Nanobody substitutions against a SnoaL-like domain-containing protein

Target, a SnoaL-like domain-containing protein from Acrocarpospora: MDLHARYANAIDDGDAEAWARCFTPDGVLRTNRPLEVTGRLALRAFAESWIASRPGPSRHITWHHLVLEAELAGRCSAGLLVTTAEGVSMSYTAVYRDRFERVRAEWLLKERVVAIDRPERWER

Starting nanobody (numbered sequentially, not by an antibody scheme): QVQLQESGGGLVQAGGSLRLSCAASGNILDFNNMGWYRQAPGKEREFVAAIFIGLRPSYADSVKGRFTISRDNAKNTVYLQMNSLKPEDTAVYYCASLNKGYWGQGTQVTVSS

Predicted starting complex, target first:
């Protein structure tokens, strides 16, 4: 499933529109920092703010993907790498808990819950 | 439930300025993500500006450099400072909570040439 790649490439390339289109029209992003953004208009605005705020080029990475196709659900480990003048650092680690919707031959995110590890230490 | 009340709209000549306010009440601290949208007659509602907790504000390309969104947490109020106004900025402006899809009633901004 290339949805994970489309999502990561879009936000890291600074393409807020492509990123928001990884979600269904009523899709939701939730985090434990806390943030809840519903719908493509708000998701695009969030992505634009995020891209403008990052301290340097970013790479979203995901691993240990589990996809339950019958339940349209998924889970993976996630991390954010950022390159600045000081070097490359891992900004955070997290778990993604996903719900999907299939639209024709395309998989879209109905919901992504980002459970950031040690959220009290999060700085952006 | 969040209640949103916009104010500060009106008639202004091109090149002028207005400051819109959005007073929020209820549990607004649970919704740290606020935005401004606008709708001109016969057009779809369009994004203007947003402010997200911990992030820099975002703006539509058409208003970058002219409009500034800001927040006063002590007053639970979000502002839109609109400078160098153009007739194309004429619209009803809506404040929104981006978490729950709550909208204010809107305030009319009319920019005359």
């Amino acid at each position: 499933m290339d949805l994970h790649a489309r999502y990561a490439n879009a936000i890291d390339d600074g393409d807020a529109e492509a990123w928001a289109r990884c979600f269904t029209p009523d899709g939701v992003l939730r985090t434990n920092r806390p943030l809840e953004v519903t719908g493509r208009l708000a998701l695009r605005a969030f992505a634009e703010s995020w891209i403008a705020s990052r301290p340097g080029p970013s790479r979203h990475i995901t691993w240990h993907h589990l996809v339950l196709e019958a339940e349209l659900a998924g889970r993976c480990s996630a991390g954010l790498l950022v390159t600045t003048a000081e070097g490359v650092s891992m900004s955070y680690t997290a778990v993604y808990r996903d719900r999907f919707e299939r639209v024709r031959a395309e998989w879209l995110l109905k919901e992504r819950v980002v459970a950031i590890d040690r959220p009290e230490r999060w700085e952006r | 439930q969040v209640q949103l009340q916009e104010s500060g709209g009106g008639l202004v000549q091109a090149g002028g300025s207005l400051r819109l306010s959005c007073a929020a009440s209820g549990n607004i601290l649970d919704f740290n993500n606020m935005g401004w949208y606008r709708q001109a007659p016969g057009k779809e509602r369009e994004f203007v500006a947003a402010i997200f907790i911990g992030l820099r504000p975002s703006y539509a390309d058409s208003v970058k450099g002219r409009f500034t969104i800001s927040r006063d947490n002590a007053k639970n109020t979000v502002y839109l400072q609109m400078n160098s106004l153009k007739p194309e900025d004429t619209a009803v402006y809506y404040c929104a909570s981006l978490n729950k899809g709550y909208w204010g009633q809107g305030t009319q901004v009319t920019v005359s040439s």

Every structure and binding outcome here comes from prediction, and none has been measured.

1. Taken together, R56K in CDR2 and N99S in CDR3 appear to improve predicted binding. K56 keeps arginine's backbone hydrogen bonds to target S49 and S53, and adds packing and a hydrogen bond at target A52. Where N99 only grazes the target strand, S99 hydrogen-bonds to E36 and T38, and binder L98 gains a backbone pairing with T38. The shorter serine may let the loop settle closer, though either substitution could be responsible. This candidate becomes the baseline.

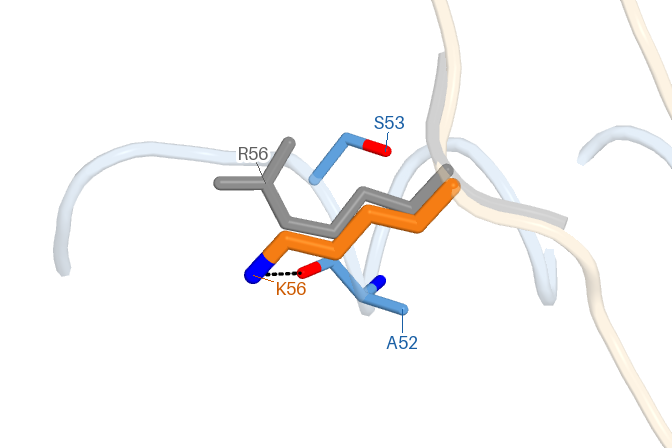
R56K beside target A52 and S53, with the old side chain gray, the new one orange and target residues blue. These views use one predicted model apiece and draw its polar contacts as dashes; the text follows the consensus of the predictions, so the two can differ.

2. The prediction for F52I with S58M, both in CDR2, is a large loss in affinity, with no reliable binding pose. In the baseline, F52 lies against target V37, A45, F46 and S49, while S58 hydrogen-bonds to A45 and S49. Isoleucine reshapes a hydrophobic contact, and methionine may be too long to sit so near the target helix. Neither is kept.

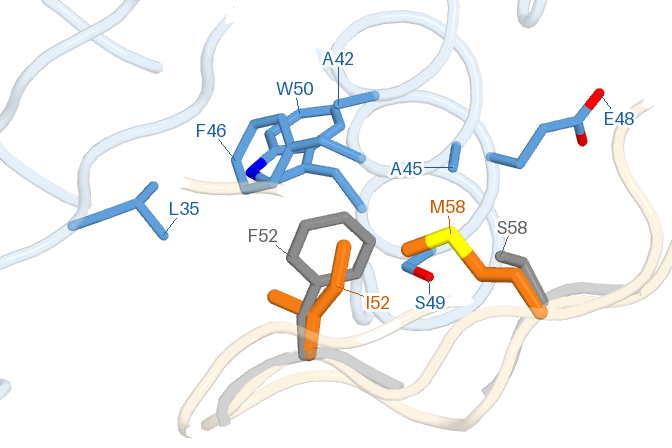
F52I and S58M laid onto the baseline pose, near target A45, F46, E48 and S49.

3. N33F in CDR1 and F52L probably leave the binder holding the target far less tightly, as the model cannot place it confidently. N33 only brushes target L35 and E36, so phenylalanine brings a large ring to a lightly used polar position. Leucine removes the ring that meets target V37 and F46. Either could spoil the fit, and the baseline stays.

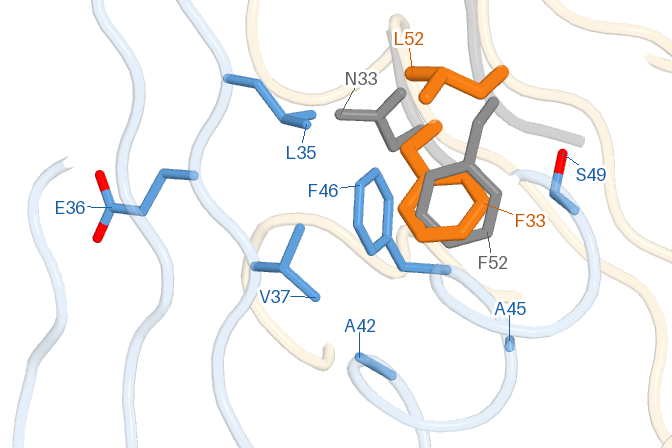
N33F and F52L near target L35, E36, V37 and F46.

4. Predicted affinity after L55G and S99T is sharply reduced, and no dependable complex emerges. L55, in CDR2, covers target F46, S49, W50 and S53, and glycine has no side chain to shield that partly aromatic patch. Threonine retains the hydroxyl of S99 but adds a methyl group beside the target strand. Losing the leucine seems the likelier cause. Both are dropped.

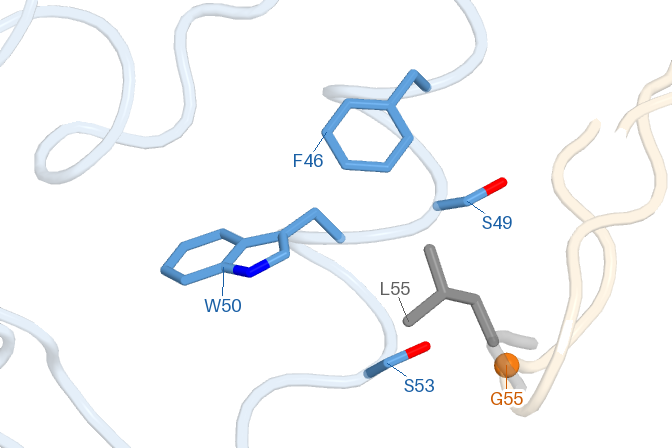
L55G laid onto the baseline pose, facing target F46, S49, W50 and S53.

5. With L55I and K56N, the complex is expected to form much less readily, and its geometry is uncertain. Isoleucine is as hydrophobic as leucine but branches nearer the backbone, which may fit poorly against target F46 and W50. Asparagine shortens the side chain that rests on target A52 and S53. The baseline is retained.

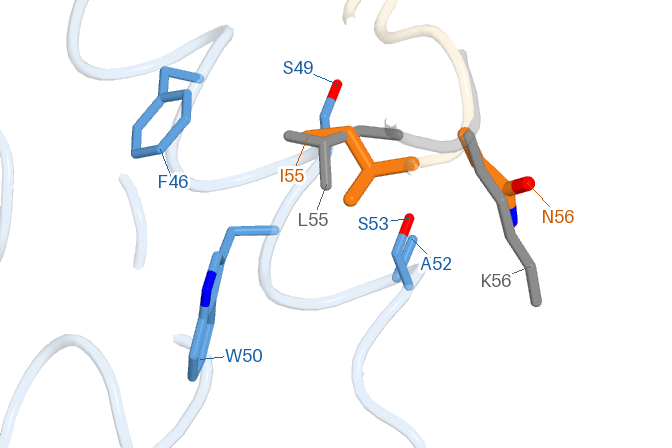
L55I and K56N near target F46, W50, A52 and S53.

6. As a pair, L55S and P57T appear strongly to disfavor predicted binding, giving no trustworthy pose. Serine is small and polar, an unlikely match for the target rings that L55 covers. P57 hardly reaches target S49, but its rigidity may help shape CDR2. Neither substitution is carried forward.

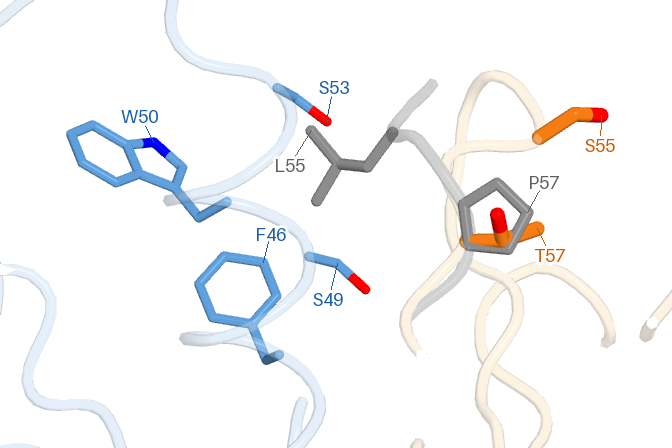
L55S and P57T laid onto the baseline pose, beside target F46, S49, W50 and S53.

7. For F52V, I53E and S58A, all in CDR2, the model suggests a gain in affinity. V52 still meets target F46 and S49 but releases V37 and A45. A58 packs against target E48 and S49 without serine's hydrogen bonds, and E53 has no stable contact where isoleucine grazed target R124. Binder R45 and A50 now reach target L41 and A45, respectively. At target E36, binder K100 loses a salt bridge and S99 switches to a backbone pairing, while K56 loses its bond to target A52. Smaller side chains may let the helix seat better, but the three effects cannot be separated. This is the new baseline.

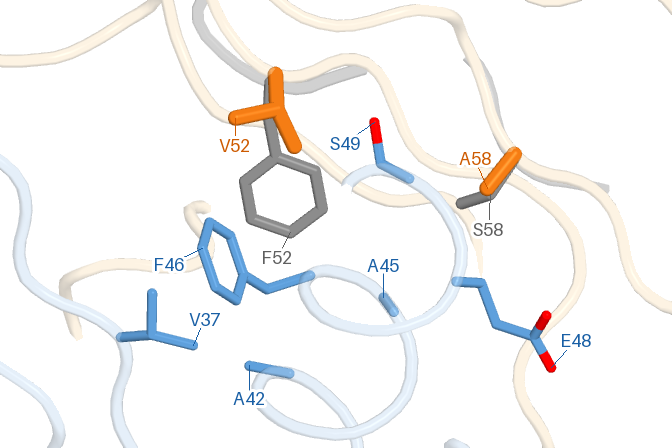
F52V and S58A against target A45, F46, E48 and S49.

8. In the model, L55M and L98V leave the binder attached much less tightly. M55 touches the same four target residues as leucine. V98 keeps contact with target A42 and adds A45, but loses the backbone pairing with T38. Binder S99 also loses its pairing with target E36, K56 its bond to S49, and A50 its contact with A45. Weaker attachment along the strand may explain much of this. The baseline stands.

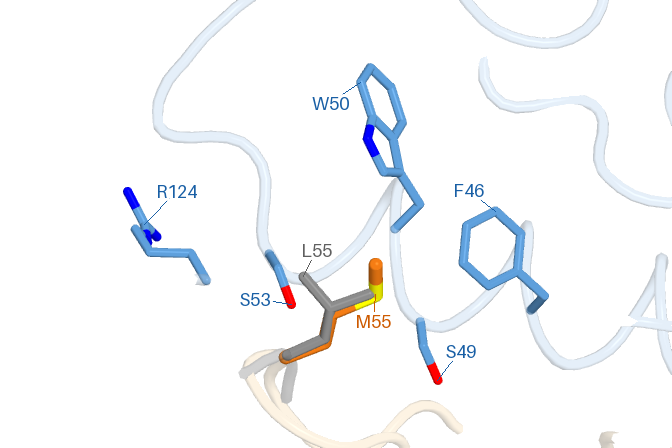
L55M against target F46, S49, W50 and S53.

9. Computed affinity after A58S and S99N, which restore two starting residues, is greatly reduced. S58 regains hydrogen bonding to target S49, and framework Y37 gains a bond to target L41. However, N99 gives up serine's backbone bonds to target E36 and T38 and only skims the strand. The added bonds apparently do not make up for that loss, and the candidate is set aside.

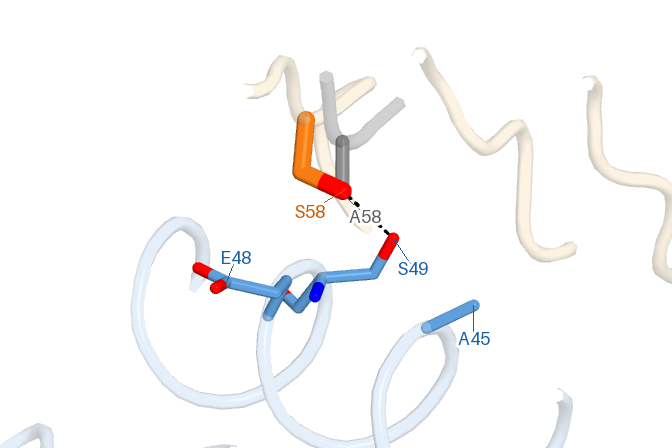
A58S beside target A45, E48 and S49.

10. If the binder takes I28T and N33D in CDR1, its complex is predicted to form more readily. Position 28 has no lasting target contact either way. N33 only grazes target L35, whereas negatively charged D33 forms a salt bridge with R124, the likeliest source of the gain. Binder E53 adds a backbone bond to R124, Y37 bonds to target L41, and L98 reaches target A45, although S99 loses its backbone pairing with E36. Both substitutions enter the baseline.

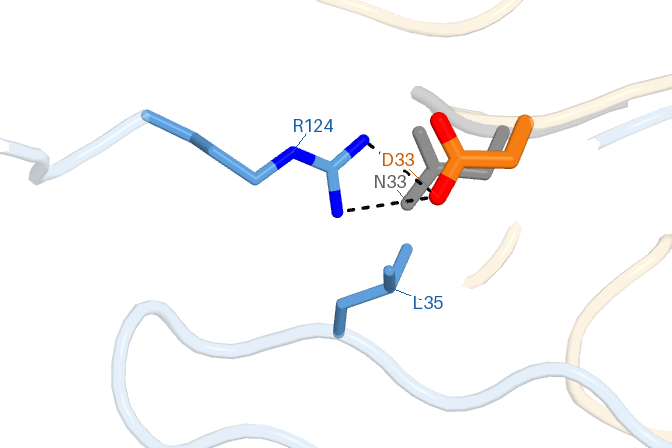
N33D with target L35 and R124.

11. Taken as a set, A50N, P57L and A58N in CDR2 appear to weaken predicted binding severely, leaving no credible pose. Binder A50 sits against target A45, and A58 against E48 and S49. Asparagine may crowd both close contacts with a larger, polar group, while leucine removes proline's constraint on the loop. None is kept.

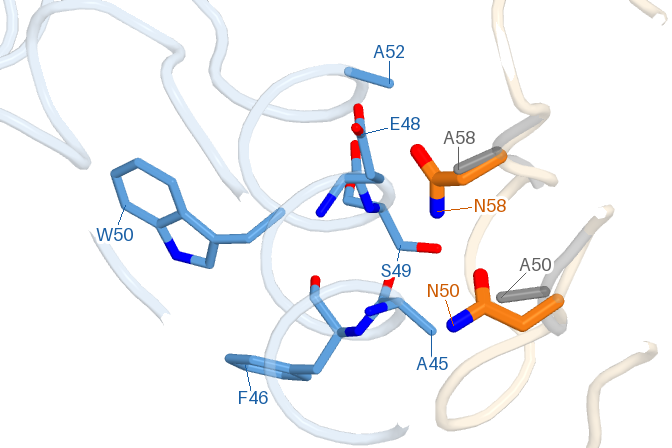
A50N and A58N laid onto the baseline pose, near target A45, E48 and S49.

12. The likely result of V52P, L55I and K56W is a large drop in affinity, with the binder's placement unresolved. All three replace residues lying on the target helix between F46 and S53. Proline restricts the backbone, isoleucine reshapes the contact with target W50, and tryptophan adds bulk where K56 hydrogen-bonds to S49 and S53. Their shares are unknown, and the baseline holds.

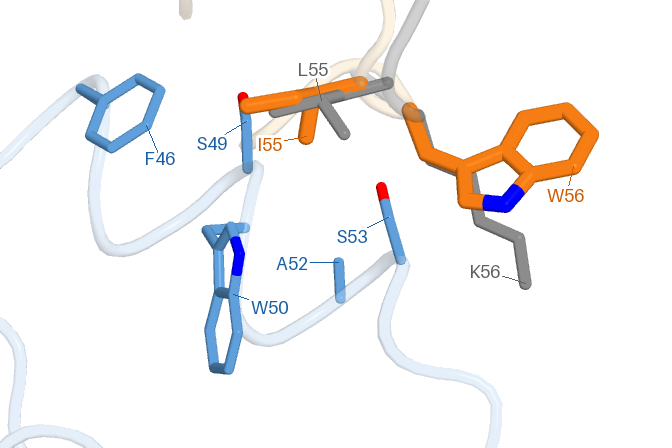
L55I and K56W laid onto the baseline pose, by target F46, W50, A52 and S53.

13. N32S in CDR1 and S99R probably make binding much weaker, since no convincing complex is predicted. N32 has only a glancing contact with target R124. S99 lies against target E36 and bonds to T38 through its backbone. Arginine could in principle pair with E36, but may be too large for this close approach. Both are discarded.

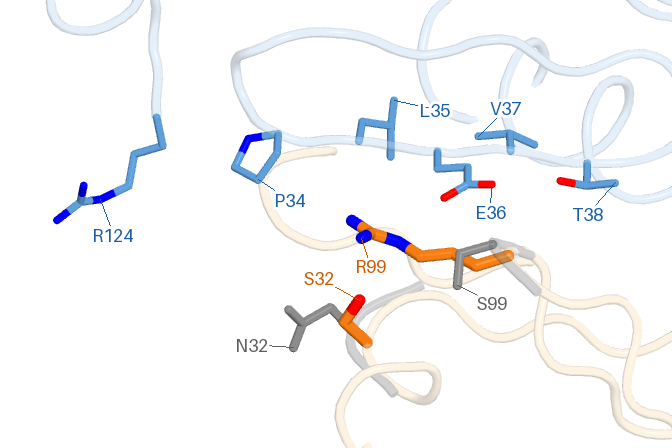
N32S and S99R near target E36, T38 and R124.

14. Modelled affinity after V52I, L98V and S99N is far lower. I52 preserves valine's contacts with target F46 and S49. V98 shifts from target A42 and A45 to V37 and loses the backbone pairing with T38, while N99 also loses its bond to T38. This points to CDR3 slipping from the strand, and the baseline is unchanged.

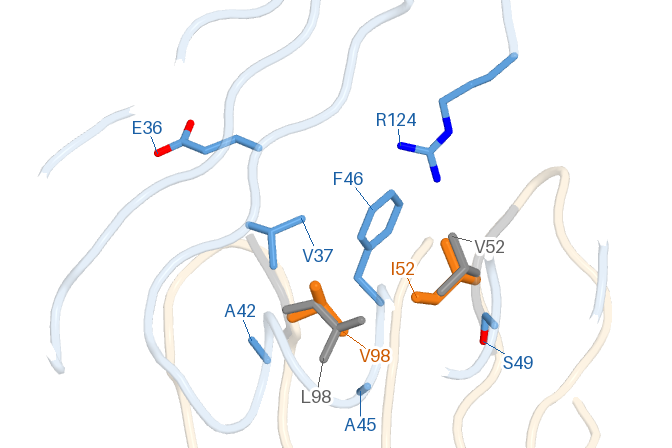
V52I and L98V among target V37, A42, A45, F46 and S49.

15. With L98I and K100A in CDR3, the complex is expected to form far less readily, and no pose is well supported. Isoleucine's early branch may disturb the way L98 pairs with target T38 while packing against A42 and A45. Alanine removes the salt bridge that K100 makes with target E36 in the current baseline. Neither is adopted.

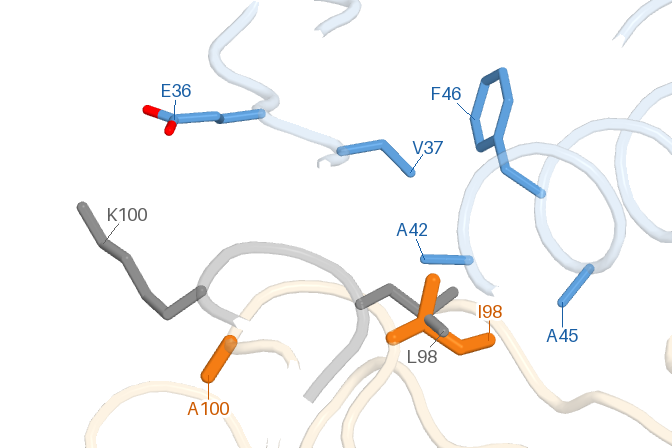
L98I and K100A near target E36, V37, A42 and A45.

16. In combination, L55S, L98I and K100V appear to be very unfavorable for predicted binding, with no settled pose. Serine removes the hydrophobic cover on target F46 and W50, isoleucine alters the contact near T38 and A42, and valine cannot form a salt bridge with E36. With both CDR2 and CDR3 altered, no single cause can be identified. The baseline remains.

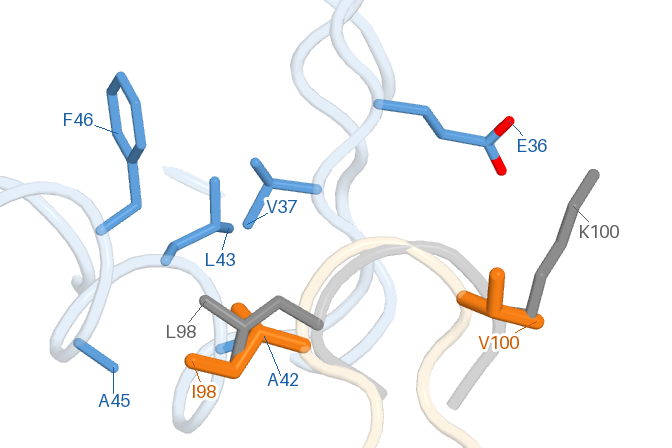
L98I and K100V laid onto the baseline pose, near target E36, V37, A42 and A45.

17. The prediction for D33N with E53R is a major loss in affinity. N33 rests on target L35 instead of forming a salt bridge with R124. R53 loses the backbone bond to R124, and binder L98 loses contact with target A45. Replacing two negative charges with a neutral and a positive residue plausibly makes this surface unwelcoming to the target arginine. Both are rejected.

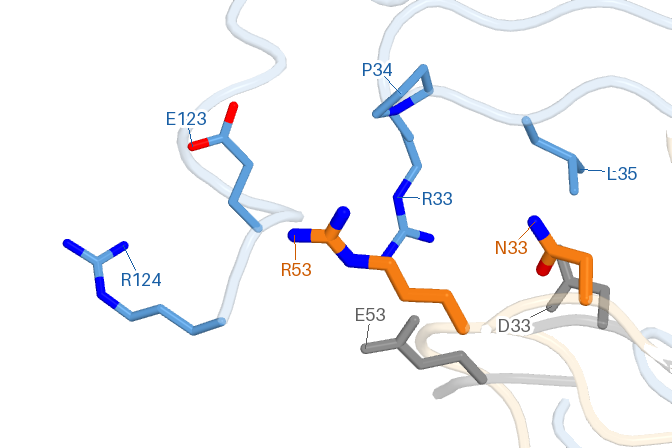
D33N and E53R near target L35 and R124.

18. F31I in CDR1 and G101A in CDR3 probably leave the binder holding the target more tightly in the model. Neither position makes a persistent target contact before or after. Framework F47 gains packing against target R44, but the Y37 bond to L41, the L98 contact with A45 and the K100 salt bridge with E36 disappear. These contacts do not explain the gain, which could reflect loop shape. Both substitutions are kept.

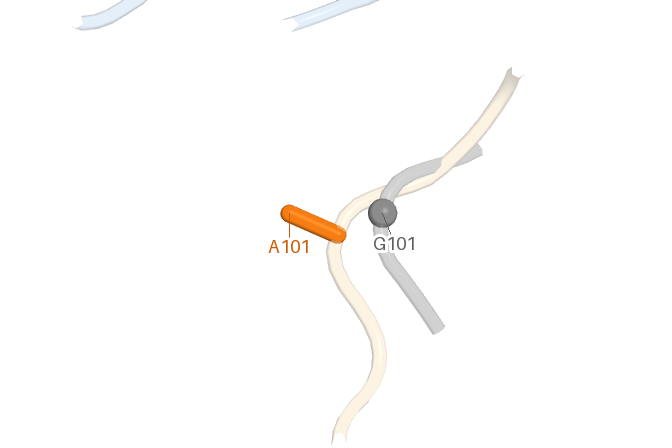
G101A, with no target residue close enough to be drawn.

The last candidate is the best overall, with a confidently modelled interface and far better predicted binding than the start. It carries I28T, F31I, N33D, F52V, I53E, R56K, S58A, N99S and G101A.

Final sequence: QVQLQESGGGLVQAGGSLRLSCAASGNTLDINDMGWYRQAPGKEREFVAAIVEGLKPAYADSVKGRFTISRDNAKNTVYLQMNSLKPEDTAVYYCASLSKAYWGQGTQVTVSS

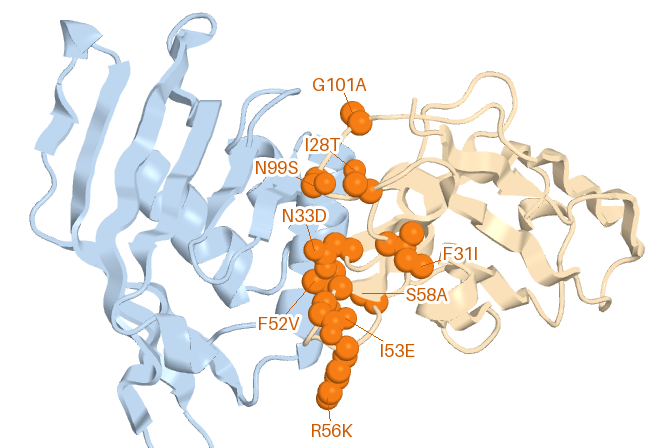
The final complex, with the target pale blue, the binder pale orange and side chains that differ from the start as orange spheres.

The predictions favor a binder that fits closely along the target helix from L41 to S53, although every substitution was tried in combination, so individual preferences are inferred. Binder L55 covers target F46 and W50, flanked by compact side chains at A50, V52 and A58, while K56 bonds to target S49 and S53 through its backbone. Framework Y37, R45 and W103 pack around target L41, and F47 meets R44, A45 and E48.

At the target strand, the predictions favor leucine at binder 98 and a small serine at 99, both making backbone bonds to T38. The K100 salt bridge to target E36 appears dispensable. Near target R124 they favor negative charge, with binder D33 forming a salt bridge and E53 alongside.

The changes to avoid, by these predictions, are replacing binder L55 or L98, even with similar hydrophobic residues, enlarging positions 50, 58 or 99, and trading the acidic pair near target R124 for neutral and positive side chains.